# An antibody Fv against CheW

The target was the chemotaxis protein CheW from Gemmatimonas, or possibly one domain of it.

Target sequence (residues cited without a prefix): MSTFKSTALFAVRRRAVSTVERATFVCFSIGAHRLAGPVELIDRVLRPSTDTPGVSFEGRELPYADLASPLGLALGGGAVGLRRVLVAHVNDTWWALPVDAVHDVVSVDASEVLPLPAGHPDAHRVGAIATFTRGGSTVLVLDLVRLLR

Starting Fv (chains prefixed H: and L:, each numbered sequentially): VH: DVQLQESGPSLVKPSQTLSLTCSVTGDPDDIFLLSWIRKFPGNRLEYMGFVSEVGGTDYNPSLKSRISITRDTSKNQYYLDLNSVTTEDTATYYCANQSFDYWGQGTLVTVSA VL: DIVLTQSPATLSVTPGNSVSLSCRASQSVGRKLHWYQQKSHESPRLLIKYGKELASGIPSRFSGSGSGTDFTLSINSVETEDFGMYFCQQSYSHPLTFGGGTKLEIK

Predicted complex (target, then binder):
Amino acid sequence: MSTFKSTALFAVRRRAVSTVERATFVCFSIGAHRLAGPVELIDRVLRPSTDTPGVSFEGRELPYADLASPLGLALGGGAVGLRRVLVAHVNDTWWALPVDAVHDVVSVDASEVLPLPAGHPDAHRVGAIATFTRGGSTVLVLDLVRLLR
Amino acid sequence: DVQLQESGPSLVKPSQTLSLTCSVTGDPDDIFLLSWIRKFPGNRLEYMGFVSEVGGTDYNPSLKSRISITRDTSKNQYYLDLNSVTTEDTATYYCANQSFDYWGQGTLVTVSA
Amino acid sequence: DIVLTQSPATLSVTPGNSVSLSCRASQSVGRKLHWYQQKSHESPRLLIKYGKELASGIPSRFSGSGSGTDFTLSINSVETEDFGMYFCQQSYSHPLTFGGGTKLEIK
């Protein structure tokens, strides 16, 4: 299984490189956490299907994959009408990822996407690799490639 | 399924603002990002940018000072404004969804005095 | 910006024969490369996602391969409706970029 890194993840790990690049993220929530994933990994954002354990996408039946429980998080922190499903293509596999809401899609300078400090307990628990600030809130960038293997 | 249709003027004078509309029909709730792409004479394609369902935008840096992409949620319409056009902006303009699997039919805009 | 170089610029083929079209990226894009067909006076049509995954409704005579910097679109037994322009596009890094295209024409 090959590990691909998005431009945002590449920019975070290559922050000292002389070329500044932009990174674009889909920002979503699970419970009280503001999270982000690279827009390049997310093909569609759908409304969840009622009464089924997944979504139909391009002739595929994709069961919901539980991103929240392995990270120690719980879905259900918001209004039901705000819930969305992220459809992602990661590690040559299609994933349907329920989230509590999608709040934003932002383009930020790579210099504003900061690696997490060593030993940050909430970042390690939720599998985050970087942060940035949006609207006064900290957004945690998840390593979706590692988390969805 | 969703259908996309571009509309707007076919002729714009240099220094003016090019303004286009993308109308979405079918199942408009399937549009999370609405993107604009243009094709120049000579078949060169350029990604211009998008606006999201929640209002956030991303613009190609080559256009950032001149481009605005907006949305009217009540009309299922999306708008492209490109300021201060020159003849170099002559192109066919397309709207498309996030993964570029739905495209409008395109509209040719000529920038000429 | 990631530059995508397509070759050849023009490819002449007799219907029934098979062809391969090349796309080379200026840096690795992993598998985040996609292929489109555009016929005269039509919009682009997605053929292949992520290097190898056939888009919905696309005939199985189309296939894609490659990763990193070198990608190939193959058409087995070209049909008359296949003539037109073919473009590659990368989604690894913003801004998203397209190749210069390959024109597939009847020999």

All structures and effects on binding described here were predicted computationally, not measured.

## The heavy-chain loops around Val105

The first mutant was H:Phe50→Asn + H:Glu53→Ser, both in CDR-H2. The phenylalanine had rested against Thr24 and Val105, and the glutamate had formed a salt bridge with Arg84. Predicted binding was greatly reduced, and the starting design remained the parent sequence. The mutant could not be placed reliably on the target. A small amide probably covered Val105 poorly compared with an aromatic ring, but the salt bridge was removed too, so the two effects could not be separated.

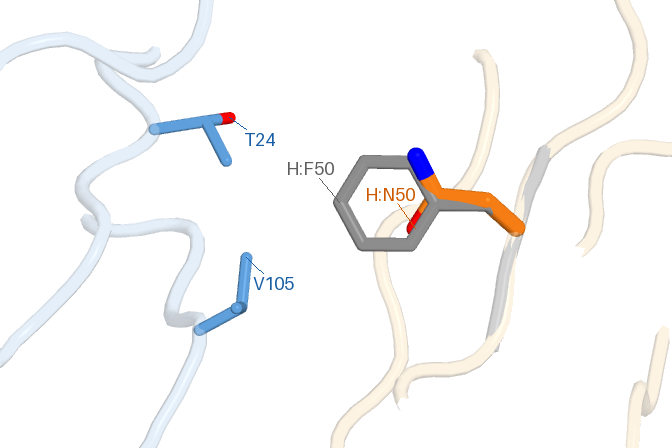
H:Phe50→Asn overlaid on the parent's pose near Thr24 and Val105, with the old side chain in gray, the new one in orange and target residues in blue. In every panel, a dashed line is a polar contact in that particular model; the discussion ignores those that don't recur across predictions.

H:Gly56→Ser added a side chain where glycine had only grazed Asp104 and Val105. This reduced predicted binding, and the edit was dropped. The serine did touch Val105 and hydrogen-bond to its backbone. However, H:Val54 left His103, L:Lys32 lost its hydrogen bond to the Glu40 backbone, and L:Lys49 lost its salt bridge with Asp43. The local gain may have come at the price of shifting the whole Fv.

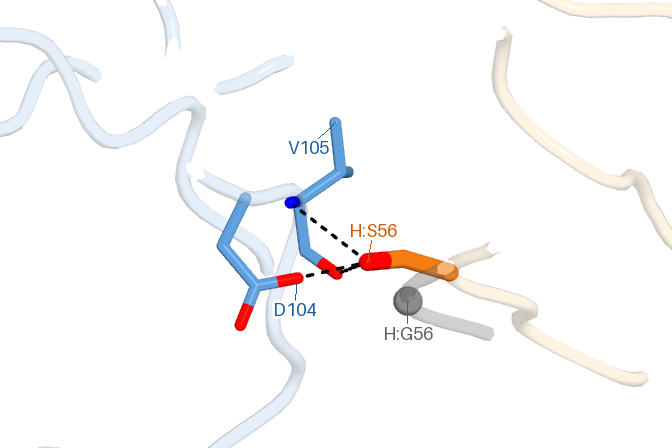
H:Gly56→Ser beside Asp104 and Val105.

Next came H:Phe32→Ile + L:Gly30→Leu. H:Phe32, in CDR-H1, had lain against a hydrophobic cluster of Val26, Val45, Val102 and Val105, whereas L:Gly30 had no consistent contact. Predicted binding was sharply reduced, and neither edit was kept. No dependable complex emerged. Isoleucine may have been too short to span the valines, although the added light-chain leucine could also have interfered.

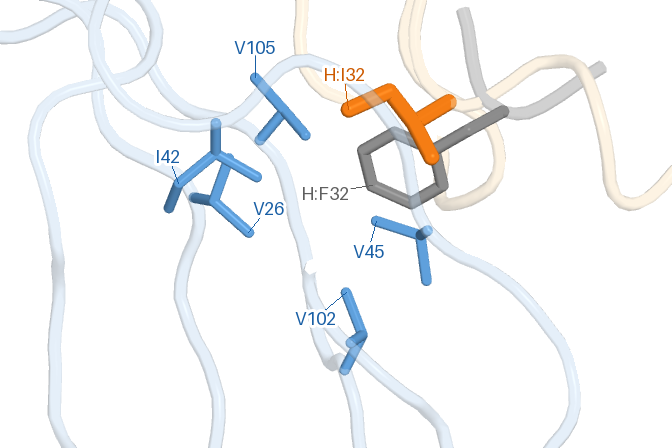
H:Phe32→Ile with Val26, Ile42, Val45, Val102 and Val105.

In H:Val54→Gly + L:Tyr92→Asn, the valine had contacted His103 and Asp104, while the tyrosine had just brushed Glu40. Predicted binding improved, making this mutant the parent sequence. Both new residues were marginal to the interface, with H:Gly54 skimming Asp104 and L:Asn92 skimming Glu40. The salt bridge from H:Glu53 to Arg84 and the hydrogen bond from L:Glu53 to Trp94 disappeared. These contacts did not explain the gain, though glycine may have let CDR-H2 turn more easily.

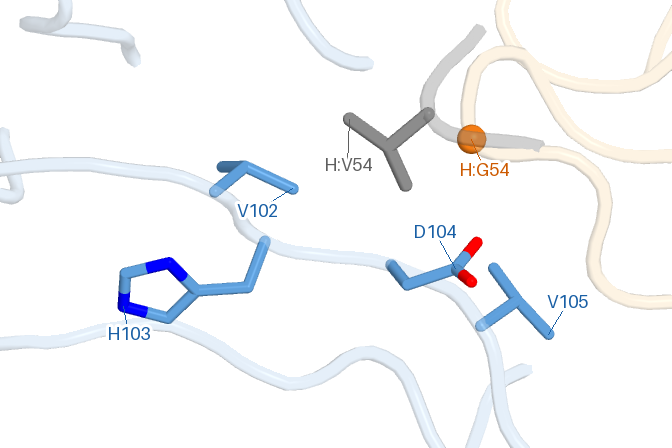
H:Val54→Gly next to Val102, His103, Asp104 and Val105.

## The light-chain edge near Glu40 and Asp92

H:Leu33→Val + L:Arg31→Lys made two conservative edits. The leucine had made only glancing contact with Val39 and Val105, and the arginine had lain against the target's Asp92 in a salt bridge. Predicted binding was reduced, so the parent sequence stood. Lysine preserved both interactions with Asp92, but valine grazed only Val105, and H:Gln98 no longer pressed against Asp43. The shorter residue at H:33 may have supported the neighboring loops less well, though the lysine could not be ruled out.

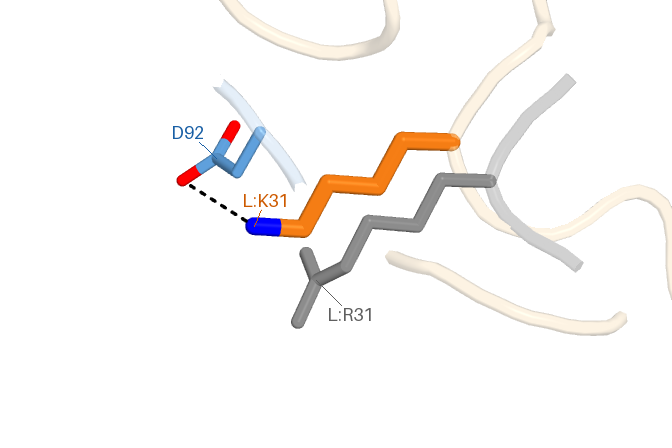
L:Arg31→Lys facing the target's Asp92.

The following mutant, L:Asn92→Asp + L:His94→Leu, altered CDR-L3. The asparagine had scarcely reached Glu40, and the histidine had sat against Val39 and Glu40. Predicted binding was improved, and both edits were carried forward. L:Leu94 settled against Thr24 and Glu40, while L:Asp92 stayed peripheral. L:Glu53 regained its hydrogen bond to Trp94, and H:Asp58 lost one to Thr24. Leucine plausibly suited the methyl group of Thr24 and the aliphatic stem of Glu40, but neither edit was tested alone.

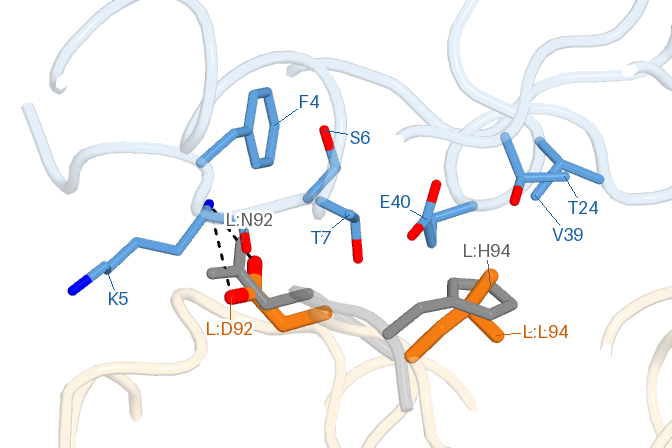
L:His94→Leu and L:Asn92→Asp, with target residues including Thr24, Val39 and Glu40.

Between those two positions, L:Ser93→Gln lengthened a residue that had lain at the fringe of Glu40. Predicted binding was essentially unchanged, and the serine was retained. Glutamine hardly engaged Glu40 either. Elsewhere, H:Asp29 reached Leu46 and the L:Leu94 backbone hydrogen-bonded to Glu40, while the H:Gly56 backbone lost a hydrogen bond to Asp104. These shifts may simply have canceled out.

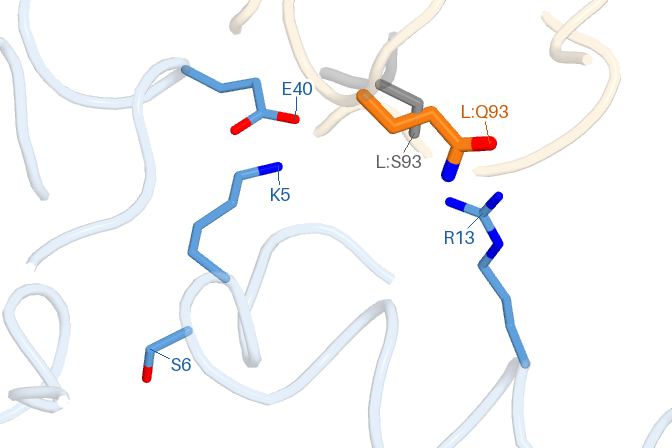
L:Ser93→Gln near Lys5, Ser6, Arg13 and Glu40.

L:Gly30→Ser + L:Arg31→Ser replaced a glycine with no regular partner and the arginine that paired with the target's Asp92. There was no appreciable change in predicted binding, and the parent sequence was kept. L:Ser30 found no lasting contact, and L:Ser31 only brushed His89 and Asp92. H:Gln98 also lost its hold on Asp43 and the Ile42 backbone. The missing salt bridge had apparently contributed little, as is common for charge pairs exposed to water.

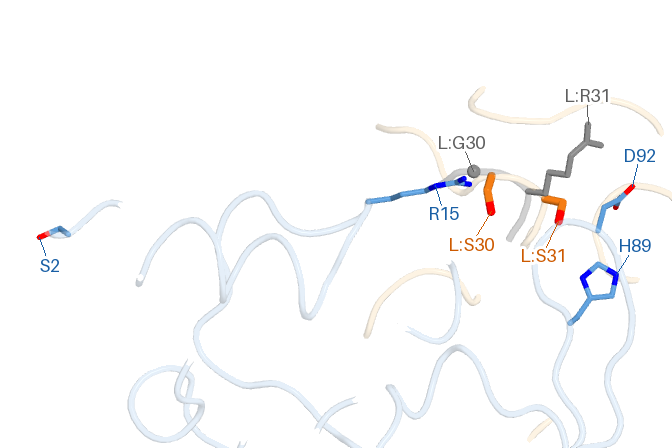
L:Arg31→Ser and L:Gly30→Ser with the target's Ser2, Arg15, His89 and Asp92.

## CDR-H1 and CDR-L1

H:Phe32→Leu exchanged the ring lying against Val26, Val45, Val102 and Val105 for an aliphatic side chain. Predicted binding was severely reduced, and phenylalanine stayed. As with the isoleucine mutant, no trustworthy pose was obtained, but here a single edit was responsible. Hydrophobicity alone appeared insufficient: the site probably needed the reach and broad, flat face of the ring.

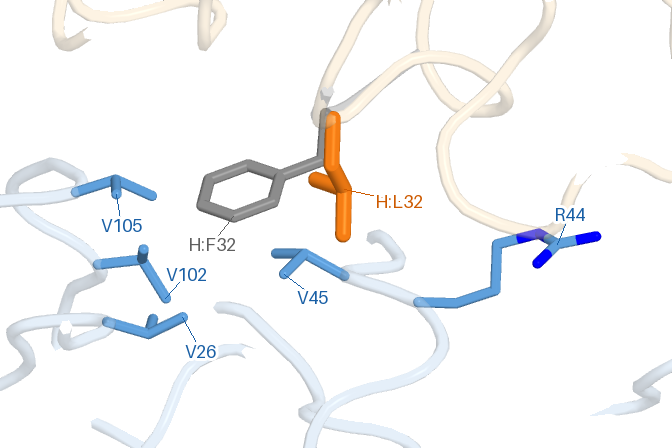
H:Phe32→Leu overlaid on the parent's pose, with Val26, Arg44, Val45, Val102 and Val105.

L:Gly30→Ser was then made by itself, at a position that had stood clear of the target. It left predicted binding about the same and was not adopted. The serine likewise made no persistent contact, which suggested room for a small polar group but nothing for it to gain. It also made it unlikely that this edit had masked a cost of losing L:Arg31 in the earlier pair.

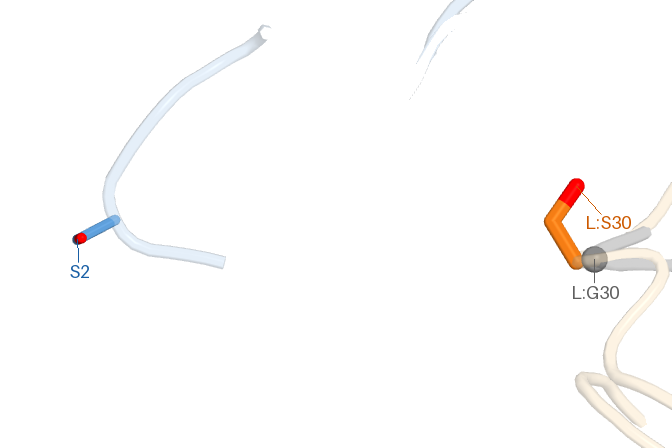
L:Gly30→Ser with the target's Ser2.

H:Leu33→Val + L:Gly30→Thr combined edits at the leucine that grazed Val39 and Val105 and at the same unengaged glycine. With predicted binding reduced, both were discarded. Neither new residue touched the target consistently, and L:Arg31 no longer lay closely against Asp92. Both mutants containing H:Val33 had now fallen behind their parents, hinting that leucine mattered more than its light contacts implied. Each carried a second edit, however, so this remained an inference.

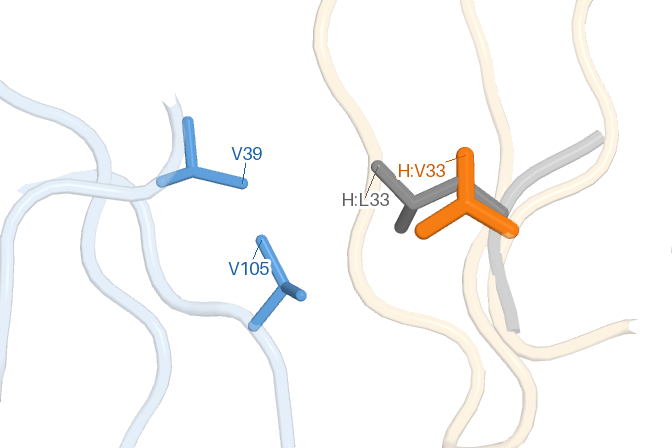
H:Leu33→Val near Val39 and Val105.

## The stretch from Ile42 to Arg47

In CDR-H3, H:Gln98→Lys replaced a residue that had hydrogen-bonded to the Ile42 backbone and leaned on Asp43. The edit improved predicted binding and entered the parent sequence. Lysine kept both interactions and also reached Val39. H:Phe32 shifted from Val26 and Val102 toward Ile42 and Asp43, and H:Asp29 moved its close contact from Arg47 to Leu46. A long side chain with a positive tip probably suited a site offering a valine, a backbone carbonyl and nearby acids, although no salt bridge to the lysine was seen.

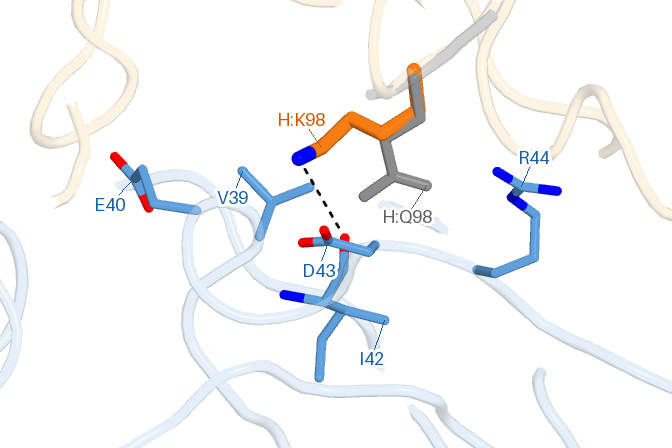
H:Gln98→Lys among Val39, Glu40, Ile42, Asp43 and Arg44.

The next mutant was H:Asp29→Trp + L:Asp92→Gln. The heavy-chain aspartate had touched Leu46 and formed a salt bridge with Arg47, while the light-chain one had barely met Glu40. Predicted binding was reduced, and both aspartates remained. Tryptophan lay against Val45, Arg84 and Val102, H:Asp27 took over the pairing with Arg47, and glutamine stayed peripheral. H:Phe32 and H:Leu33 gained contacts, but H:Phe50 left Val39, H:Ser99 lost its hydrogen bond to Arg44, and L:Leu94 left Glu40. The bulky ring may have pulled the Fv toward the valine cluster at the expense of other contacts, though its effect was not isolated.

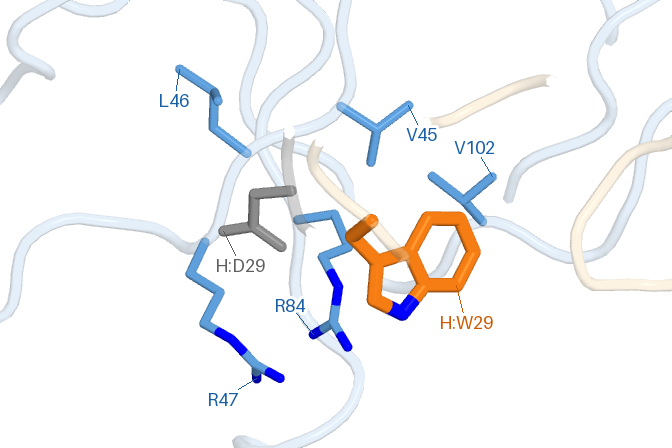
H:Asp29→Trp with Val45, Leu46, Arg47, Arg84 and Val102.

H:Gly55→Glu + H:Ser99→Tyr enlarged two small residues. The glycine had skimmed Asp104, and the serine had hydrogen-bonded to Arg44. Predicted binding was strongly reduced, so the parent sequence was unaltered. Tyrosine rested on Asp43 without the bond to Arg44, and glutamate remained at the margin of Asp104. H:Phe32 slid from Ile42 and Asp43 back toward Val26, and H:Asp29 from Leu46 toward Arg47. Crowding by the tyrosine, repulsion between the glutamate and Asp104, or both could have been responsible.

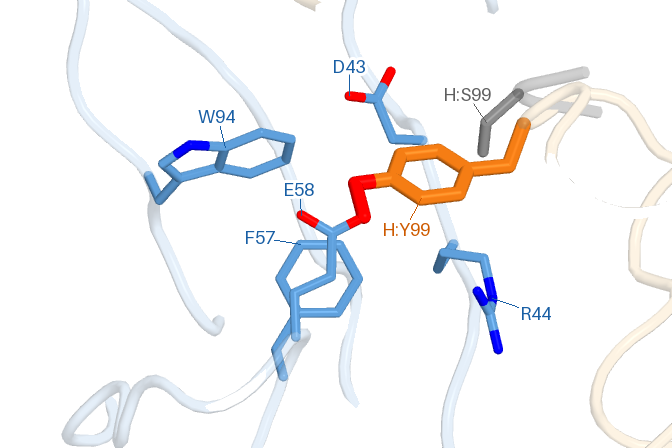
H:Ser99→Tyr with Asp43, Arg44, Phe57, Glu58 and Trp94.

## CDR-H2 beside Asp104

H:Ser52→Asp changed a serine that had hydrogen-bonded to Asp104 and nestled against Val105. The result was a large reduction in predicted binding, and the edit was rejected. The position of the Fv became uncertain. Aspartate would have replaced a hydrogen-bond donor with a negative charge beside another carboxylate and a hydrophobic valine, a likely mismatch with both.

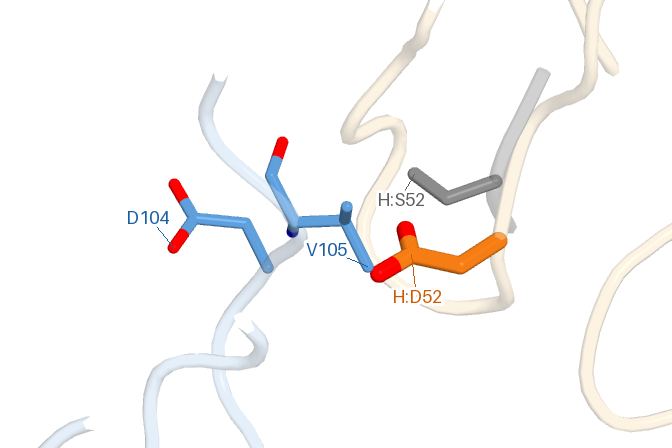
H:Ser52→Asp beside Asp104 and Val105.

## The interface as a whole

The best design differed from the start by H:Val54→Gly + H:Gln98→Lys + L:Tyr92→Asp + L:His94→Leu. Its predicted binding was greatly improved, and its interface was modelled with confidence.

Final Fv: VH: DVQLQESGPSLVKPSQTLSLTCSVTGDPDDIFLLSWIRKFPGNRLEYMGFVSEGGGTDYNPSLKSRISITRDTSKNQYYLDLNSVTTEDTATYYCANKSFDYWGQGTLVTVSA VL: DIVLTQSPATLSVTPGNSVSLSCRASQSVGRKLHWYQQKSHESPRLLIKYGKELASGIPSRFSGSGSGTDFTLSINSVETEDFGMYFCQQSDSLPLTFGGGTKLEIK

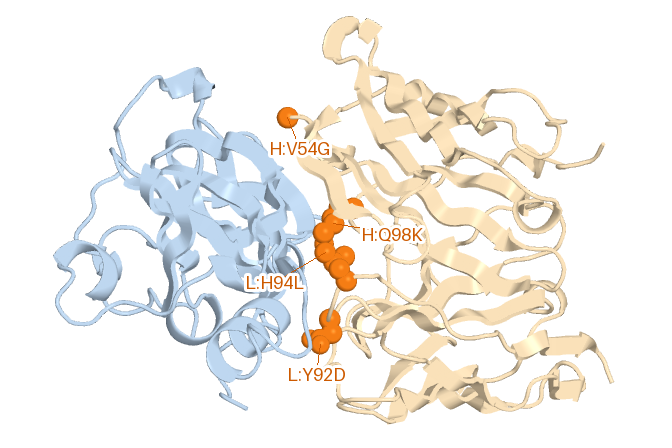
The final complex, with the target in pale blue, the binder in pale orange and the side chains that differ from the start as orange spheres.

The predictions favored a binder centered on the target's Ile42 to Val45, with a second foothold at Asp104 and Val105. Single edits gave the clearest requirements: the aromatic ring of H:Phe32 over Ile42 to Val45, the long, positive H:Lys98 by Val39, Ile42 and Asp43, the small donor H:Ser52 at Asp104, and glycine at H:56. Paired edits gave less certain support to H:Phe50 over Val39 and Val105, H:Ser99 at Arg44, H:Asp29 at Arg47, H:Leu33, H:Gly54 and L:Leu94.

Other contacts were present but never tested. H:Asp30 and H:Asp101 paired with Arg44, L:Lys49 with Glu58 and L:Glu53 with Arg60, while L:Tyr50 covered Asp43, His89 and Trp94. Small polar replacements at L:30 and L:31, or glutamine at L:93, made little difference.

The predictions argued against aliphatic replacements for H:Phe32, an acid at H:52 and even a serine at H:56. More tentatively, they disfavored shrinking H:Phe50 or H:Leu33, an acid at H:55, and large aromatic residues at H:29 or H:99.